# Side-chain replacements in a minibinder against a Priestia Rok-domain protein

## The starting interface

The starting design is an 87-residue minibinder with three helices, set against a largely helical surface of the Repressor Rok winged helix domain-containing protein from Priestia. The target sequence may represent a single domain of that protein.

Target sequence: MESQQQEWLVKRLTQSKEHIMRCMLNFMKETELIKEEMEQRGMNTTNITSTLTLKQAHREKLEAYLIAIQLFKSNPKKCFTLTLLRKHVQKHVDYPLPSNAYFIEKIQGINPFIRKVRRGCYQYIDHL

Starting binder sequence: HIKLDKEITEFMDYFVENAEQVKKLAKLLEKRAKSKGINNKLMRSTLALVKFVVNLKKEIKELGLNKKEIEKLLYKKAIKFMEKYGQ

Structure prediction before any mutation:
């Protein structure tokens, strides 16, 4: 009884975290477009640039993690090695990814339904 | 023991610390979205998130919340945000 309620709460929290991350990423991407449009018109972007500069590394992490999580959720019957997972994410981004151990550790921290199911293999399992 | 991910809390702290600039950017983004006819769920949720975070700064300041109280408030707001905008 309590374990089923805890599972439901974890699912709701996980969905909330992922949605907030998508919103944060969208805000950063859309404001970068505004900055680019202002620069094309010769407008001063100094204040916008200083505000956005500190977020580039965080944007990259958010984007990479969300791409990975979407791959898992879109293929719940497939088990992914870290090599395959990173190869997929790298196709969509042009920056270096974190180390293997750090990368999967963060992904599992965001979505605890992404589980190591056997040696070297991770899969989305939608229950605890 | 519900805990927000470090990446989320760092971004929320950034938004709170830079709330005036974030608010100005959100207004520009809203104007641009309206002029281009952009009114999808992700854009509405994005603008709502900015409003939530800006209002959190006011609430934190007015209530004098400590760090643990802020974390609980952020968690509670995140769940309510998902219930309203994440369907």
């Amino acid at each position: 009884m309590e374990s089923q309620q805890q599972e439901w709460l974890v699912k709701r929290l996980t969905q909330s975290k992922e949605h907030i991350m998508r919103c944060m990423l969208n805000f950063m991407k859309e404001t970068e477009l505004i900055k680019e449009e202002m620069e094309q018109r010769g407008m001063n972007t100094t204040n916008i640039t200083s505000t956005l500069t500190l977020k580039q590394a965080h944007r990259e992490k958010l984007e990479a993690y969300l791409i990975a999580i979407q791959l898992f959720k879109s293929n719940p019957k497939k088990c992914f090695t870290l090599t395959l997972l990173r190869k997929h994410v790298q196709k969509h981004v042009d920056y270096p990814l974190p180390s293997n151990a750090y990368f999967i550790e963060k992904i599992q921290g965001i979505n605890p339904f992404i589980r190591k199911v056997r040696r070297g293999c991770y899969q989305y399992i939608d229950h605890l | 023991h519900i805990k927000l991910d470090k990446e989320i809390t760092e971004f929320m702290d950034y938004f709170v610390e830079n709330a005036e600039q974030v608010k100005k950017l959100a207004k520009l983004l809203e104007k641009r979205a309206k002029s281009k006819g952009i009114n999808n769920k992700l854009m509405r949720s994005t603008l709502a998130l900015v409003k939530f975070v800006v209002n959190l700064k006011k609430e934190i300041k007015e209530l004098g919340l400590n760090k643990k109280e802020i974390e609980k408030l952020l968690y509670k707001k995140a769940i309510k945000f998902m219930e309203k905008y994440g369907q």

All structures and outcomes described here come from computation, not from measurement.

Binder helix 1 lays hydrophobic side chains over target Met24, Phe27, Met28 and Ile34, with salt bridges to target Lys106 at one end and Glu30 and Glu37 at the other. Helix 2 follows the target from His19 to Glu30, and helix 3 covers it from Arg12 to Ile20. Each round makes one or more replacements in the running best and is compared with it.

## Aromatic contacts across the three helices

In round 1, Leu49Phe ranks better than the starting design. On binder helix 2, leucine rests against target Ile20 and Cys23, and phenylalanine keeps both while reaching Met24. The larger ring probably covers this nonpolar patch more fully. The replacement is carried forward.

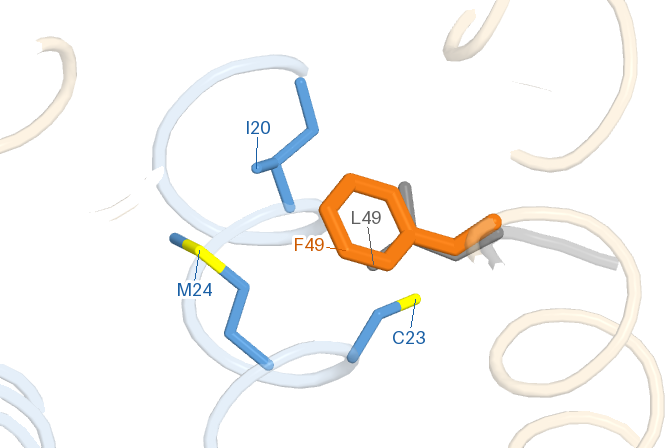
Leu49Phe beside target Ile20, Cys23 and Met24, with the old side chain gray, the new one orange and target residues blue. Only one of the repeated predictions is pictured each time, with dashes for its possible hydrogen bonds; the text follows the consensus of the predictions, so the two can differ.

Round 2, Tyr14Trp/Met82Tyr, is computed to be favorable. On helix 1, tryptophan lies against target Thr51 and Lys55, as tyrosine does. On helix 3, Tyr82 retains methionine's contacts with target Gln15 and Ser16 and adds Arg12 and His19, polar side chains that offer flat faces to a ring. The round does not separate the two contributions, and both replacements are kept.

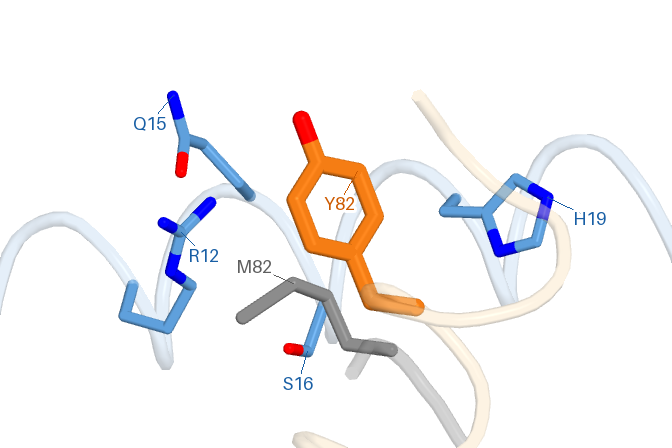
Met82Tyr with target Arg12, Gln15, Ser16 and His19.

Lys3Glu/Trp14Tyr leaves the ranking about level in round 3 and is not adopted. Binder position 3 loses a glancing contact with target Leu13 and Lys17, while the ring at 14 shifts from target Thr51 and Lys55 to Leu54 and His58. This suggests that tryptophan is not essential, although the accompanying glutamate could mask a difference.

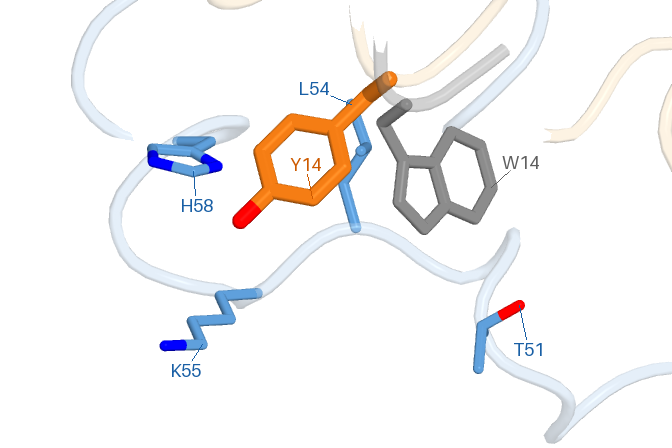
Trp14Tyr among target Thr51, Leu54, Lys55 and His58.

## The N-terminal loop and the surface around target Glu30

With Asp5Gln/Leu29Ile, round 4 ranks better and supplies the new running best. In the binder's N-terminal loop, Asp5 forms a salt bridge with target Lys17 and touches Ile110. The longer, neutral glutamine instead hydrogen-bonds to target Lys17 and the backbone of Gly109. On helix 1, Ile29 keeps target Phe27 and Glu30 but gives up Ile34. The new hydrogen bonds may help, but neither replacement is tested alone.

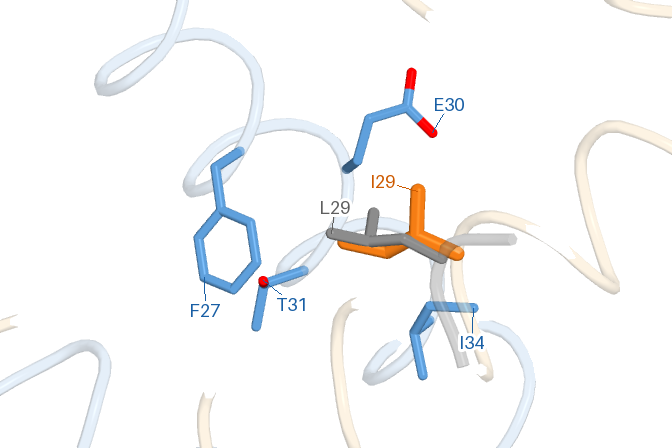
Leu29Ile near target Phe27, Glu30, Thr31 and Ile34.

Round 5 introduces Val22Ile/Met43Ile, with no appreciable change in rank. Binder position 22 still meets target Phe27, and position 43, on helix 2, still meets target Glu30. Isoleucine seems to do the same job as the residues it replaces, and the running best stands.

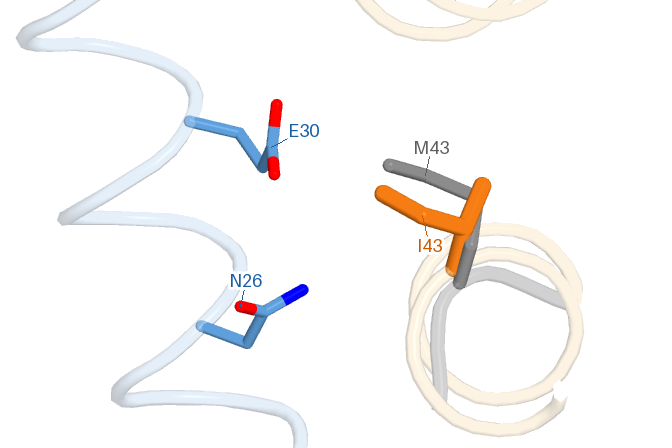
Met43Ile beside target Asn26 and Glu30.

Ala26Pro/Arg32Lys is computed to be unfavorable in round 6 and is discarded. Binder Arg32 pairs with both target Glu30 and Glu37, whereas lysine pairs only with Glu37 and no longer reaches target Leu33. Binder Ala26 merely grazes target Phe27, and proline makes no lasting contact. Proline also lacks the amide hydrogen that a helix needs, so strain within helix 1 is a plausible cause alongside the lost salt bridge.

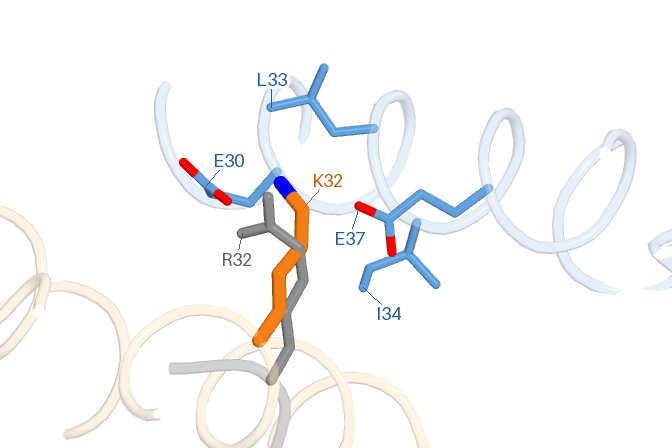
Arg32Lys with target Glu30, Leu33, Ile34 and Glu37.

In round 7, Lys3Met/Leu4Met is essentially neutral and is not retained. Binder position 3 remains at the fringe of the interface, and Met4 leans on target Lys17 just as leucine does. These loop positions appear to gain little from methionine's flexible, nonpolar chain.

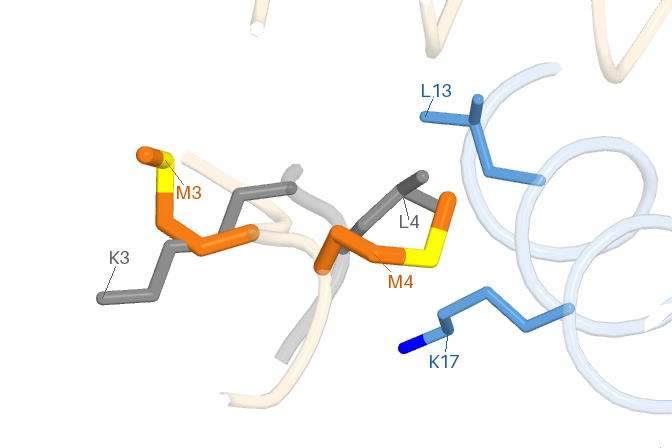
Lys3Met/Leu4Met next to target Leu13 and Lys17.

Met43His, alone in round 8, ranks about the same, leaving the running best in place. Methionine lies against target Glu30, while histidine only brushes target Asn26. The methionine contact therefore seems dispensable.

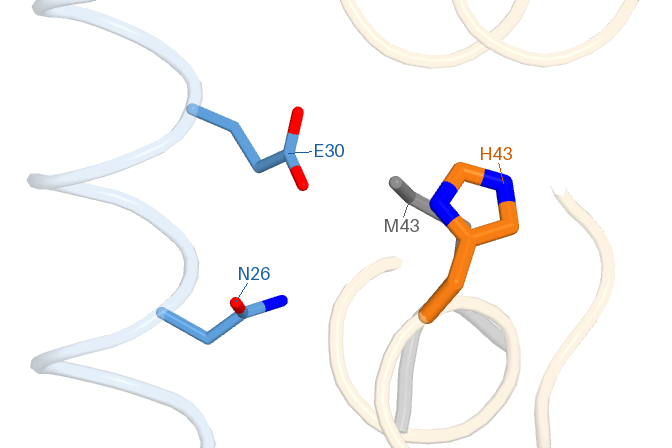
Met43His near target Asn26 and Glu30.

Round 9 combines Gln5Asp/Thr46Ile and ranks worse, so neither is kept. Aspartate returns to target Ile110, without glutamine's hydrogen bonds to target Lys17 and Gly109. On helix 2, Thr46 hydrogen-bonds to target Asn26 and touches Phe27. Isoleucine, which has no hydroxyl, loses both interactions and sits against target Asn26 and Glu30. Lost polar contacts at either site could account for the decline.

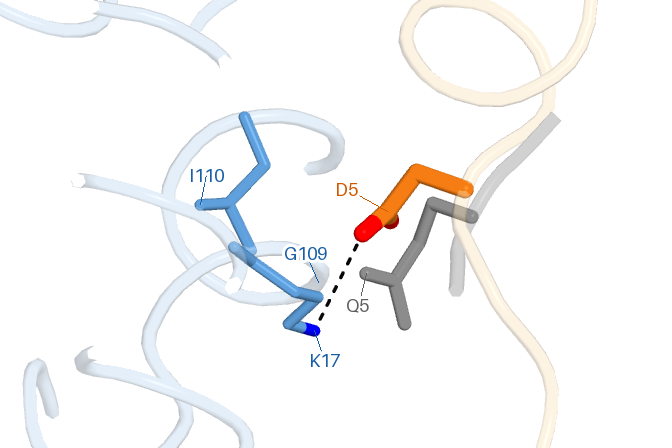
Gln5Asp with target Lys17, Gly109 and Ile110.

The ranking hardly moves with Val22Phe/Arg32Ser in round 10, and the pair is set aside. Binder Phe22 adds target Thr51 to the existing Phe27 contact. Serine trades arginine's salt bridges and packing for a hydrogen bond to target Glu37, which also pairs with binder Lys36. Arginine is thus replaceable in this setting, perhaps because the lysine or the new ring compensates.

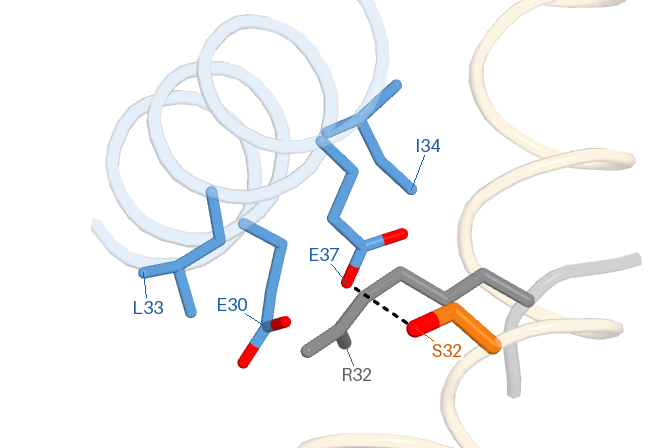
Arg32Ser beside target Glu30, Leu33, Ile34 and Glu37.

## The central patch, from target Ile20 to Met28

In round 11, Thr46Gly ranks far worse and is rejected. Glycine loses the hydrogen bond and packing with target Asn26 and only skims target Cys23 and Phe27. Elsewhere, helix 3 loses some contact with target Arg12 and Ser16. This lone replacement shows that position 46 matters to the prediction, probably through both its contacts and glycine's tendency to loosen a helix.

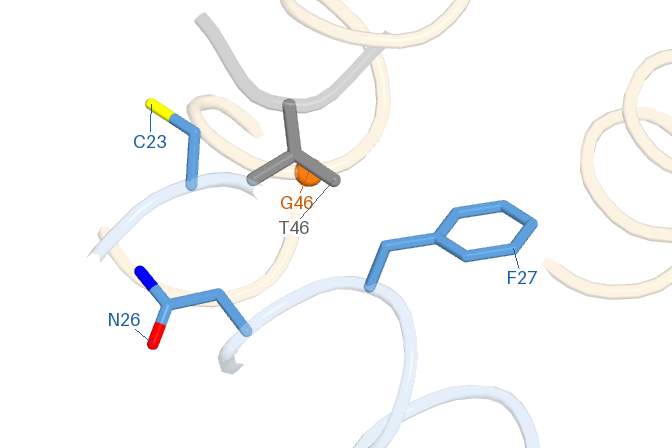
Thr46Gly with target Cys23, Asn26 and Phe27.

Phe49Val is computed to be unfavorable in round 12, so phenylalanine stays. The short, branched valine touches target Cys23 but falls short of Ile20 and Met24. Together with the leucine comparison, this suggests that the site rewards reach as well as hydrophobicity.

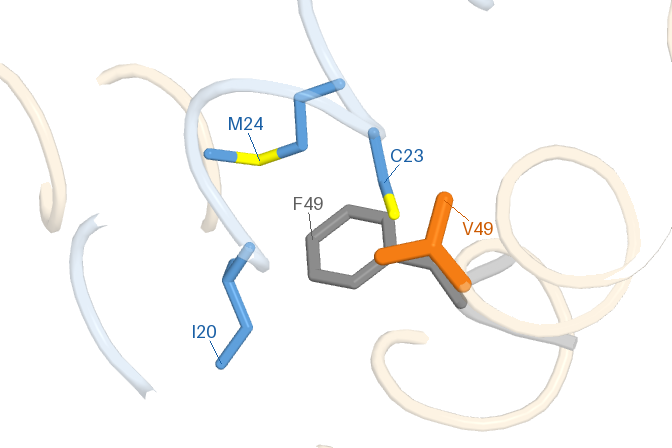
Phe49Val facing target Ile20, Cys23 and Met24.

Round 13, Phe11His/Ala26Val, ranks worse and is dropped. On helix 1, Phe11 nestles among target Met24, Met28, Lys55, His58, Arg59 and Leu62. The smaller, more polar histidine retains only Met24, His58 and Leu62. Binder position 26 stays marginal to target Phe27, making the loss at 11 the likelier cause, though it is not isolated.

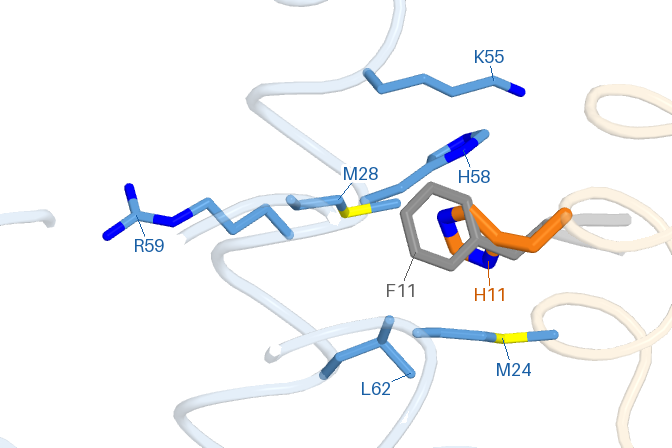
Phe11His among target Met24, Met28, Lys55, His58, Arg59 and Leu62.

Glu7Gln/Phe49Arg is computed to be strongly unfavorable in round 14 and is not carried forward. The binder adopts a different pose. Its position 7 loses the salt bridge to target Lys106 and moves to target Val10 and Pro112. Binder Arg49 leaves target Cys23 and Met24 and hydrogen-bonds to Ser16 and His19. A charge probably suits the nonpolar patch poorly, but either replacement may contribute to the rearrangement.

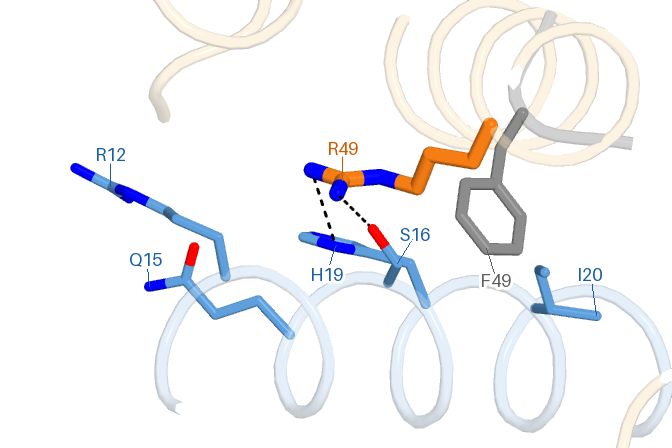
Phe49Arg with target Arg12, Gln15, Ser16, His19 and Ile20, the old binder superposed on the new pose.

## Helix 1 near target Phe27 and Thr51

Round 15 brings Gln21Ser/Tyr85Glu, which ranks level with the running best and does not displace it. Serine loses glutamine's hydrogen bonds to target Thr51 and the Asn47 backbone. On helix 3, Glu85 settles against target His19, which tyrosine scarcely reaches. The lost bonds may be worth little, or the two effects may cancel.

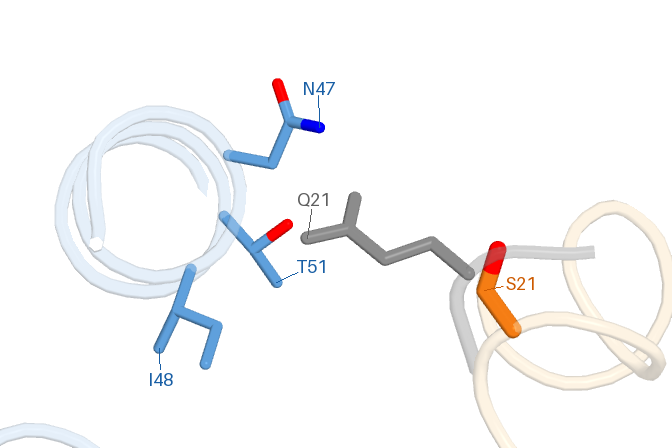
Gln21Ser near target Asn47, Ile48 and Thr51.

With Val22Tyr/Phe49His, round 16 ranks far worse and is rejected. In the running best, Val22 meets target Phe27 and Phe49 covers target Ile20, Cys23 and Met24. The variant cannot be placed reliably, so its contacts offer no explanation. Since position 22 accepts larger residues in other pairs, added polarity at 49 is the stronger suspect, although tyrosine may also interfere.

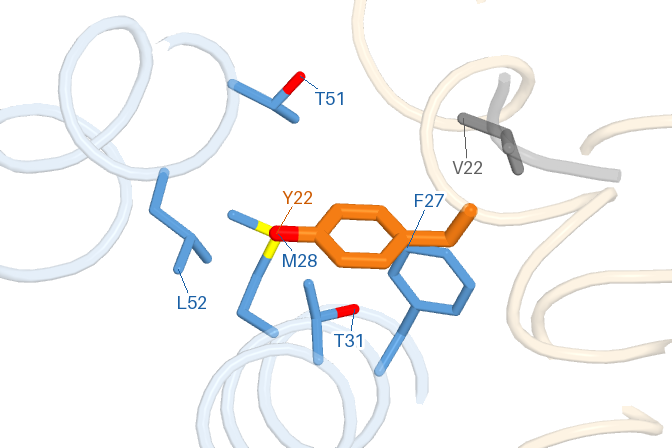
Val22Tyr with target Phe27, Met28, Thr31, Thr51 and Leu52, the variant superposed on the earlier design's pose.

In round 17, Ala26Trp makes little difference to the rank and is not adopted. Despite its bulk, tryptophan only grazes target Phe27, as alanine does, suggesting that this side chain points mostly away from the interface.

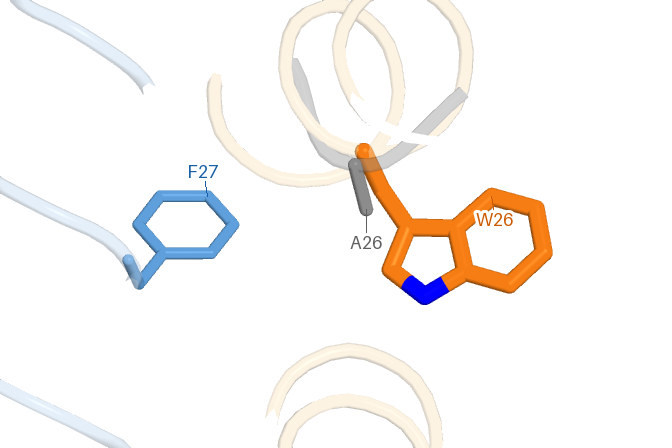
Ala26Trp beside target Phe27.

## The interface as a whole

The best design overall is the one from round 4, carrying Asp5Gln/Tyr14Trp/Leu29Ile/Leu49Phe/Met82Tyr. It ranks far better than the start, and its interface is predicted with confidence.

Final binder sequence: HIKLQKEITEFMDWFVENAEQVKKLAKLIEKRAKSKGINNKLMRSTLAFVKFVVNLKKEIKELGLNKKEIEKLLYKKAIKFYEKYGQ

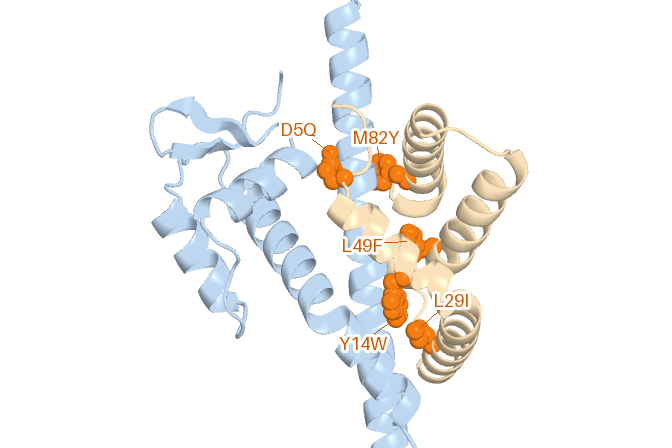
The whole final complex, with the target pale blue, the binder pale orange and side chains that differ from the start as orange spheres.

Against this target, the predictions favor large nonpolar rings over the patch around target Met24. Binder Phe49 has the clearest support, outranking both leucine and valine, while the case for Phe11 rests on a paired replacement. Beside this patch they favor threonine at binder position 46, where it can hydrogen-bond to target Asn26 while touching Phe27.

Farther out, the favored binder has Gln5 toward target Lys17 and Gly109, Ile29 against target Phe27, an aromatic residue at 14, and Tyr82 spanning target Arg12 to His19, all supported only in pairs. Binder positions 3, 4, 21, 43 and 85 tolerate the replacements tried, and 22, 26 and 32 accept some large changes in size. The predictions argue against glycine at 46 and smaller aliphatic residues at 49. Less directly, they also disfavor polar or charged residues at 49, histidine at 11 and proline within helix 1.